# An antibody Fv against ATP-dependent Clp protease adapter protein ClpS 2

Target, from Alphaproteobacteria: MPEITTKPRTKVKPQTERPKLYKVILINDDFTPREFVVTVLKGEFKLSEDQAHRIMITAHRRGVCVVAVFTKDVAETKATRATDAGKAKGYPLLFTTEPEE

Starting Fv, with each chain numbered sequentially: VH: EVQLQESGPSLVKPSQTLSLTCSVTGDSVTSLGWSWIRKFPGNKLEYMGYINVDGNTGYHPSLKSRISITRDTSKNQHYLQLSSVTTEDTATYYCANVEGTYWGEGTLVTVSA VL: DIVLTQSPATLSVTPGDSVSLSCRASQSVKKQLHWYQQKSHESPRLLIKYAKIRVSGIPSRFSGSGSGTDFTLSINSVETEDFGMYFCQQALKFPYTFGGGTKLEIK

In silico complex, binder last:
């Protein structure tokens, strides 16, 4: 057979790189009121009451909890806004980001 | 617009208590967290402490035995008290919100016999 | 305490020059690093929060970058009103600390 393999003109579409995803992580602290943490989780991350409570409880028990996953810019923006919401009140509330994987 | 104004003595004798007032206009003193920062001769800045919206405080460890930050909601003011001052407490004192977006004009306090 | 080391201590420039000011932390502060300007006889003014977010009302010639331990404040085309002191501040771990400052002065 000739060495020419018509690799099927397969419908190999140009591969677009998927954006890298980042976790937003709530870091537990013992000073920010629980109701305030839930309020921030619901408002900034559009979580239900039940989701927000579960995240808050998990962070309390385990020290940290993944809140959500977004592209880098979105994750960093939301983590910053959520952290700012606590800072405005003088709370040490902290949301961080890290790559998913 | 939120505005902050420090007031208090410009001269304090060693061993006395330094007392400063920060008057807040344009927002309630209970709506934000507030902090005190001082600037020593030589341009060194020190974050002294804060009071949050619940009235809980955090103090720089080196000041913890001598510092008190309080507030009065009826006067819309917050306060710094620093006891047992020495000449090393000579500095310009600023009040600010915790986010650092609002600052008073600062007041120079000299500790001298 | 987290020590912030700013360099250079003094930077002499002509208006129109572009400059970079460095802040290095003794341990990671993640992105919890803020930049302040303080001109003579004025209060500090917050320029950049969270390493790179310009505060409302701050001219676009100011920008910040970095994360972890190494941070930079850049001023593109310095204007005469920019001369003064610049401080970085970490807000990750209390007590919050400031760098020693960089003085930006006219050549």
């Amino acid at each position: 057979m000739p060495e020419i393999t018509t690799k099927p003109r397969t419908k190999v579409k140009p591969q677009t790189e998927r954006p890298k995803l980042y976790k937003v992580i709530l870091i537990n602290d013992d000073f920010t009121p629980r109701e305030f943490v839930v309020t921030v989780l619901k408002g900034e991350f559009k979580l239900s009451e039940d989701q927000a409570h579960r995240i808050m409880i998990t962070a309390h028990r385990r020290g940290v909890c993944v809140v959500a996953v977004f592209t880098k810019d979105v994750a960093e923006t939301k983590a910053t806004r959520a952290t700012d919401a606590g800072k405005a009140k003088g709370y040490p509330l902290l949301f961080t980001t890290e790559p998913e994987e | 617009e939120v505005q902050l104004q420090e007031s208090g003595p410009s001269l304090v004798k060693p061993s006395q208590t330094l007392s400063l007032t920060c008057s807040v206009t344009g927002d309630s003193v209970t709506s934000l967290g507030w902090s005190w920062i001082r600037k020593f001769p030589g341009n060194k800045l020190e974050y002294m402490g804060y009071i949050n919206v619940d009235g809980n405080t955090g103090y720089h460890p080196s000041l913890k035995s001598r510092i008190s930050i309080t507030r009065d909601t009826s006067k819309n003011q917050h306060y710094l008290q620093l006891s047992s001052v020495t000449t090393e407490d000579t500095a310009t004192y600023y009040c600010a919100n915790v986010e650092g977006t609002y600052w008073g004009e600062g007041t120079l306090v000299t500790v001298s016999a | 305490d987290i020590v912030l080391t700013q360099s250079p201590a003094t930077l002499s420039v002509t208006p129109g020059d572009s400059v970079s000011l460095s802040c290095r932390a003794s341990q990671s502060v993640k992105k919890q690093l803020h930049w302040y300007q303080q001109k003579s006889h004025e209060s500090p003014r917050l320029l950049i929060k969270y390493a790179k977010i310009r505060v409302s009302g701050i001219p676009s010639r100011f920008s910040g970058s970095g994360s972890g331990t190494d941070f930079t404040l850049s001023i593109n085309s310095v204007e005469t009103e920019d001369f003064g002191m610049y401080f970085c501040q970490q807000a990750l771990k209390f007590p919050y600390t400031f760098g020693g400052g960089t003085k930006l002065e006219i050549k």

All structures here are computer models, and every effect on binding is predicted from them rather than measured.

## The target helix and the loop beyond it

Light-chain I53, in CDR-L2, rests against target T80. What does the mutation I53V do? The predicted effect is neutral, and the starting design remains the running best. Valine only grazes T80, which suggests that close packing here contributes little.

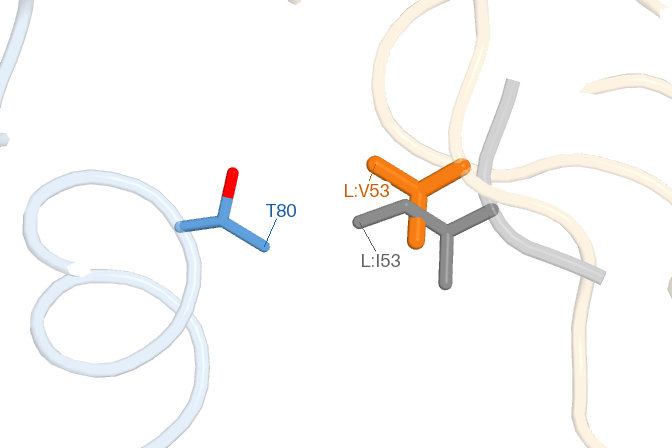
Light-chain I53V beside target T80, with the old side chain gray, the new one orange and target residues blue. Only one of the repeated predictions is pictured each time, with dashes for its possible hydrogen bonds; the text counts only contacts that most of the models share.

Light-chain K49, a framework residue, forms a salt bridge with target D84. How does K49E fare? It is strongly disfavored by the calculation and is dropped. No reliable binding pose emerges, probably because an attraction between opposite charges becomes a repulsion between two acids.

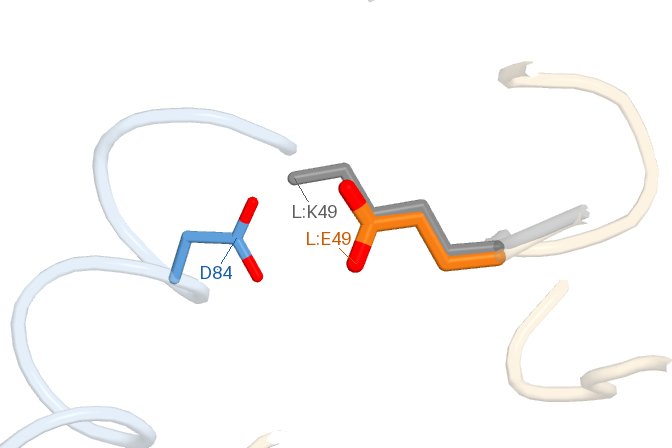
Light-chain K49E near target D84, with the variant laid onto the earlier pose.

Light-chain A91, in CDR-L3, hydrogen-bonds through its backbone to target K87. What follows from A91S? The variant outperforms in silico and becomes the running best. Serine itself makes only slight contact with K87, but light-chain H34 gains a hydrogen bond to that lysine. A small polar residue may help arrange partners around its charged tip.

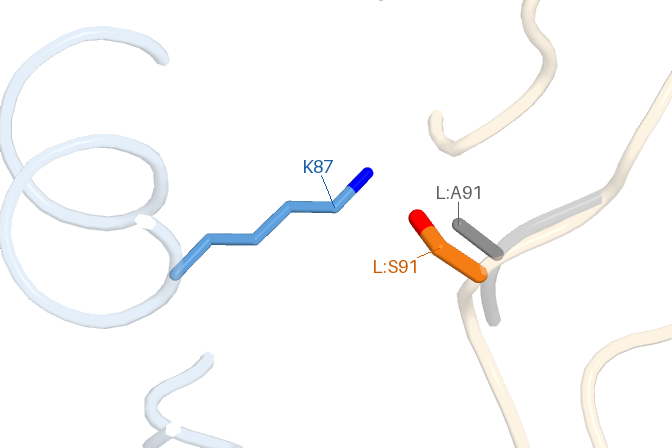
Light-chain A91S beside target K87.

Heavy-chain N52, in CDR-H2, lies against target G90 and Y91. What happens with N52V? The predicted effect is strongly negative, so asparagine stays. Valine touches the same residues, leaving the loss unexplained by contacts. Perhaps the polar amide supports the shape of the antibody loop.

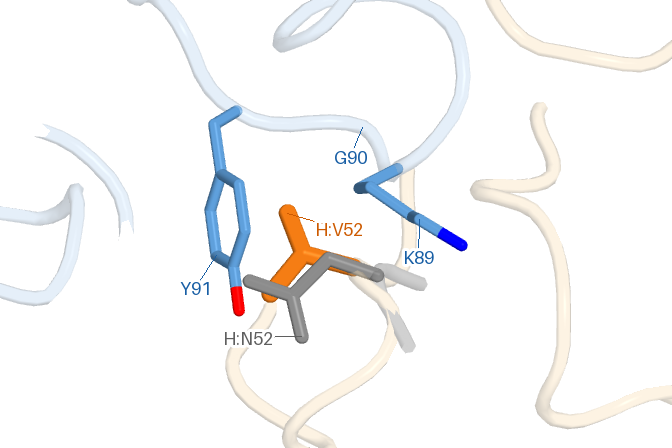
Heavy-chain N52V near target K89, G90 and Y91.

Light-chain Y50, in CDR-L2, covers target T80, T83 and D84 and hydrogen-bonds to D84. How does Y50L compare? It underperforms badly in silico and is discarded. The model finds no dependable pose. Leucine has neither the broad ring nor the hydroxyl, and both plausibly matter on this polar helix face.

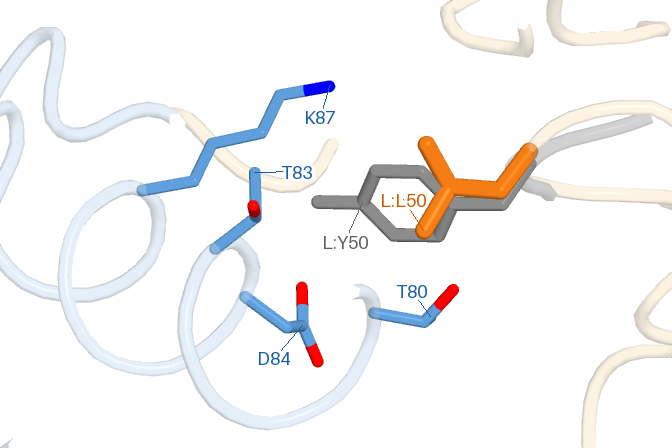
Light-chain Y50L, laid onto the earlier pose, near target T80, T83, D84 and K87.

## CDR-H3 and CDR-L2

Heavy-chain V98, in CDR-H3, contacts target K87 and G90. What does V98Q change? The calculation has no real preference, and valine is retained. Glutamine keeps those contacts, so the position seems to tolerate a longer, polar side chain. Elsewhere, light-chain K31 gains a salt bridge to target E76, with no net benefit.

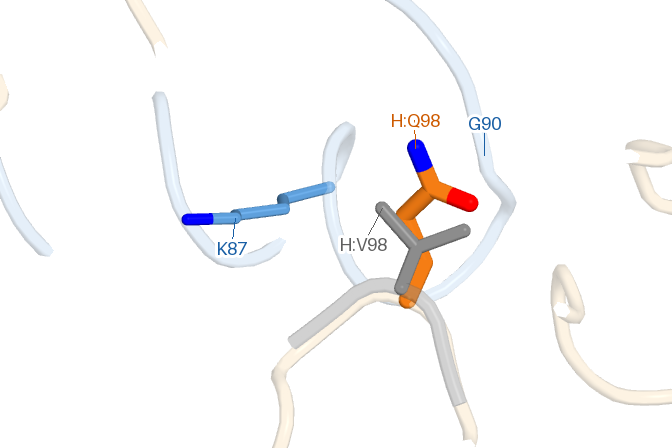
Heavy-chain V98Q beside target K87 and G90.

Heavy-chain E99, also in CDR-H3, leans on target K87 and A88, with its negative charge close to target D84. What is the effect of E99L? The mutation is favored by the calculation and joins light-chain A91S in the running best. Leucine packs against D84, K87 and A88. The gain could come from relieving repulsion, from added packing, or from both.

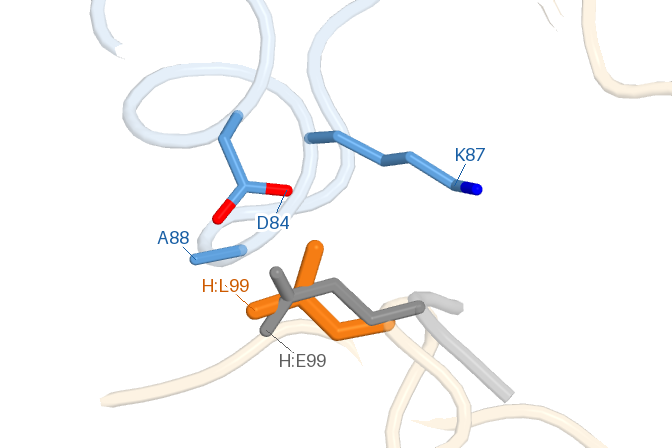
Heavy-chain E99L beside target D84, K87 and A88.

With leucine next door, heavy-chain V98 now touches only target K87. How does V98Q behave in this setting? The predicted effect is again neutral, and valine stays. Glutamine contacts target G90 instead, apparently an even trade.

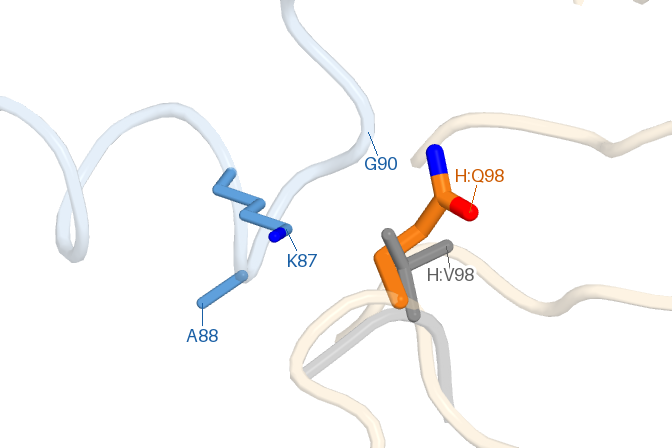
Heavy-chain V98Q near target K87, A88 and G90.

Light-chain I53 still sits against target T80. What comes of shortening it with I53A? The variant performs about as well in silico, leaving the running best unchanged. Alanine makes no lasting contact with the target. Together with the valine result, this implies that the T80 contact at this position is dispensable.

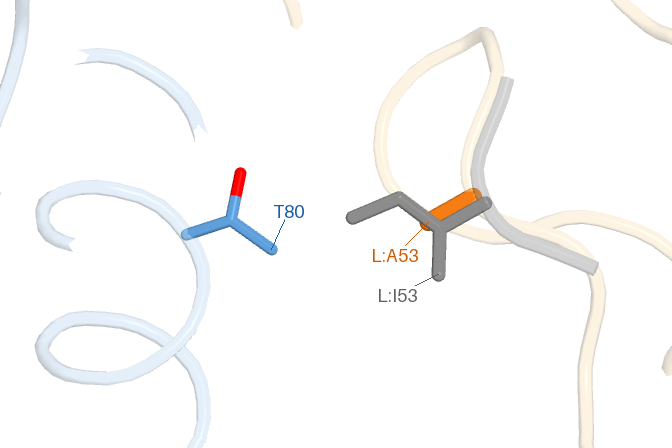
Light-chain I53A near target T80.

## CDR-H1

Heavy-chain G33 forms a backbone-to-backbone hydrogen bond with target A88. What does G33F do? Its predicted effect is strongly negative, and it is set aside. No credible pose is found. Such a bond requires the two backbones to approach closely, which likely leaves no room for an aromatic ring.

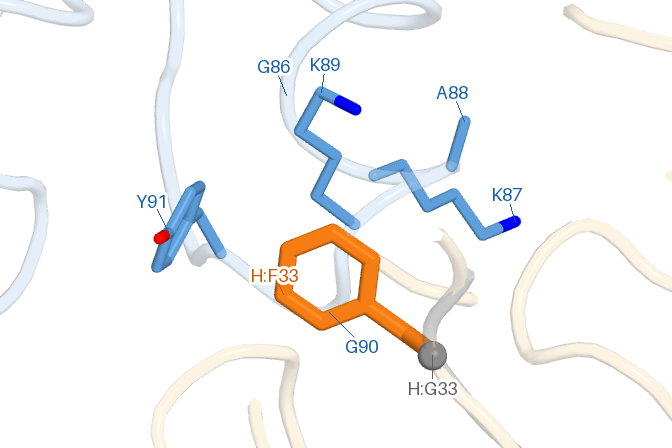
Heavy-chain G33F, laid onto the earlier pose, near target residues G86 through Y91.

What about G33I, at the same heavy-chain glycine bonded to target A88? This step is heavily disfavored by the calculation, so glycine remains. The antibody adopts a different pose, with isoleucine against target F31 and P92. Both substitutions point to a space too tight for bulk, whether aromatic or branched.

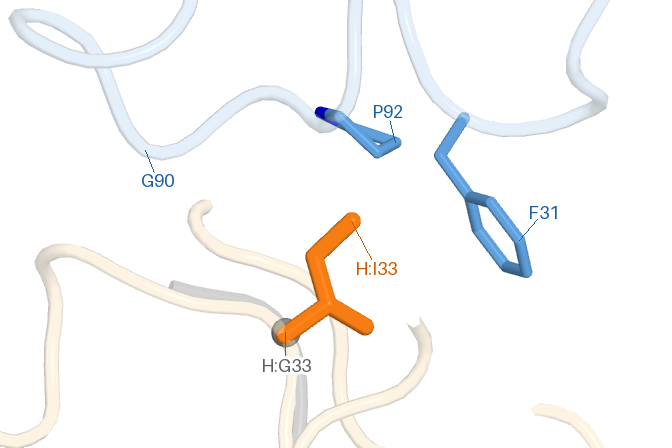
Heavy-chain G33I near target F31, G90 and P92, with the old binder laid onto the new pose.

## Around target L94 and K87

Light-chain L92, in CDR-L3, brushes target L94. How does L92H fare? It underperforms in silico and is not kept. Histidine makes similarly faint contact, so the contacts offer no clear explanation. A more polar ring may simply be a poorer neighbor for the target's leucine.

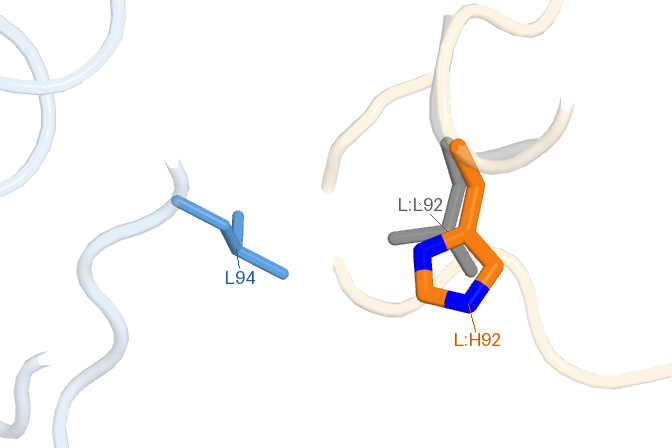
Light-chain L92H beside target L94.

Light-chain K30, in CDR-L1, makes glancing contact with target L94 and T96. What does K30W bring? The calculation rates it about even with the running best, which stands. Tryptophan spreads over target F95, T96 and T97. Meanwhile, target K87 loses its hydrogen bonds to light-chain H34 and the S91 side chain, and gains one to the S91 backbone. Covering more surface yields no net advantage here.

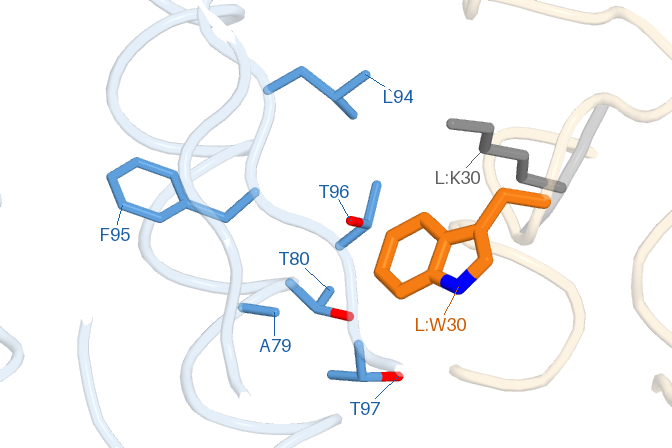
Light-chain K30W near target L94, F95, T96 and T97.

How does K30L compare, replacing the same light-chain lysine at the edge of target L94 and T96? The predicted effect is positive, and the mutation enters the running best. Leucine packs against L94, and the hydrogen bonds around target K87 rearrange just as they do with tryptophan. Since both variants share that rearrangement and the loss of charge, the leucine-to-leucine fit is the likelier source of the gain.

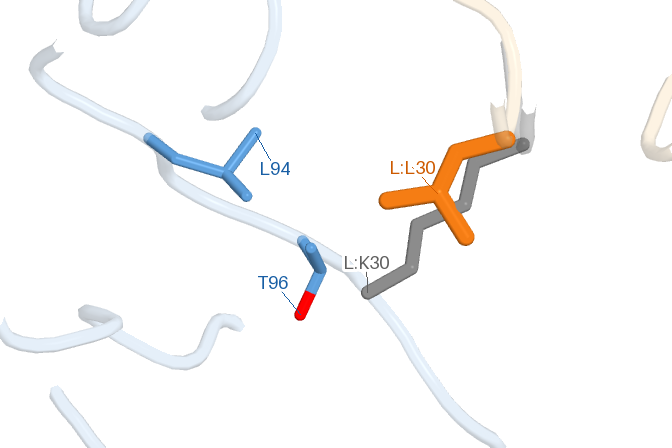
Light-chain K30L near target L94 and T96.

In this design, light-chain L92 is in firmer contact with target L94. What results from L92K? The variant underperforms by a wide margin in silico and is rejected. The pose changes, and lysine finds no stable partner on the target. Taken with histidine, this suggests that polar or charged groups suit this hydrophobic spot poorly.

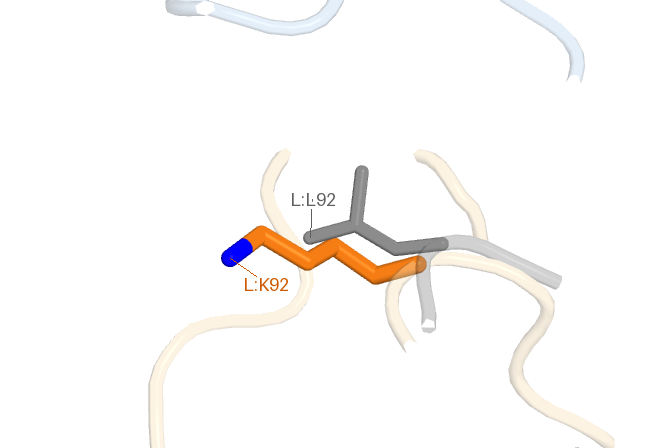
Light-chain L92K, with the old binder laid onto the new pose and no target residue close enough to draw.

Heavy-chain L99 packs against target D84, K87 and A88. What happens when L99G removes its side chain? The predicted effect is neutral, and leucine is retained. Glycine has no persistent target contact, and heavy-chain N52 loses its packing on target Y91, while light-chain Y96 gains a hydrogen bond to K87. The earlier benefit of E99L therefore probably owes more to removing the acid than to adding leucine, although the new bond may mask a packing loss.

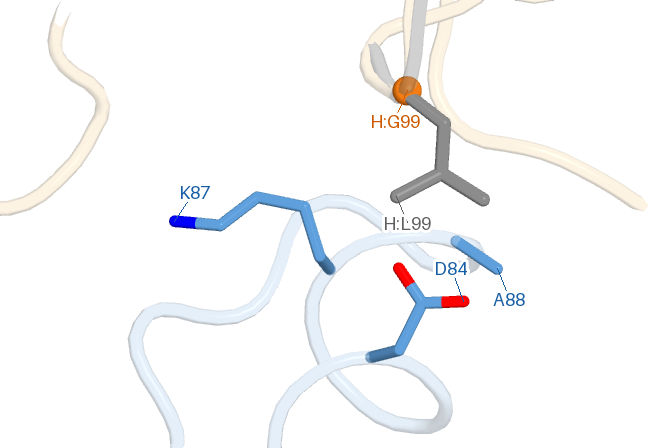
Heavy-chain L99G near target D84, K87 and A88.

## The interface as a whole

The best design overall carries heavy-chain E99L and light-chain A91S and K30L. It far outperforms the starting design in silico, and its interface is modelled with confidence.

Its sequence: VH: EVQLQESGPSLVKPSQTLSLTCSVTGDSVTSLGWSWIRKFPGNKLEYMGYINVDGNTGYHPSLKSRISITRDTSKNQHYLQLSSVTTEDTATYYCANVLGTYWGEGTLVTVSA VL: DIVLTQSPATLSVTPGDSVSLSCRASQSVLKQLHWYQQKSHESPRLLIKYAKIRVSGIPSRFSGSGSGTDFTLSINSVETEDFGMYFCQQSLKFPYTFGGGTKLEIK

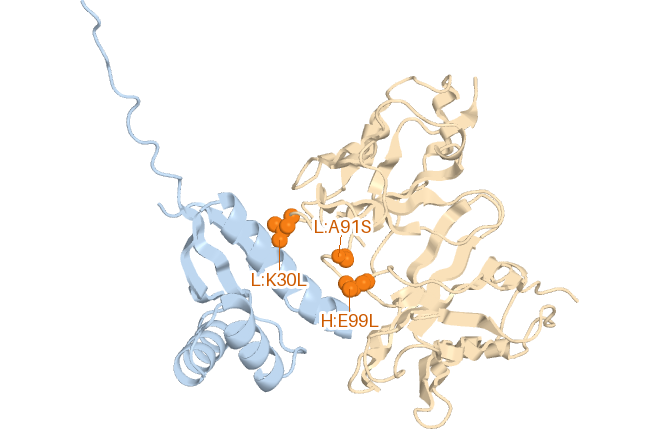
The final complex, with the target pale blue, the binder pale orange and the side chains that differ from the start as orange spheres.

Along the target helix, the predictions favor a positive charge at light-chain 49 and a tyrosine at light-chain 50, both engaging target D84. They favor an uncharged residue at heavy-chain 99 and serine at light-chain 91, whose backbone joins light-chain Q32 in hydrogen-bonding to target K87. Light-chain K31 and K52 pair with target E76 in the final model, though neither is tested by mutation.

Where the helix ends, the calculation prefers glycine at heavy-chain 33, close to target A88, and asparagine over valine at heavy-chain 52, against target G90 and Y91. Beside target L94, it favors leucines at light-chain 30 and 92. Light-chain 53 and heavy-chain 98 tolerate the substitutions tried.

The predictions argue against acids near target D84, bulk at heavy-chain 33, giving up the ring and hydroxyl of light-chain Y50, and polar or charged side chains at light-chain 92.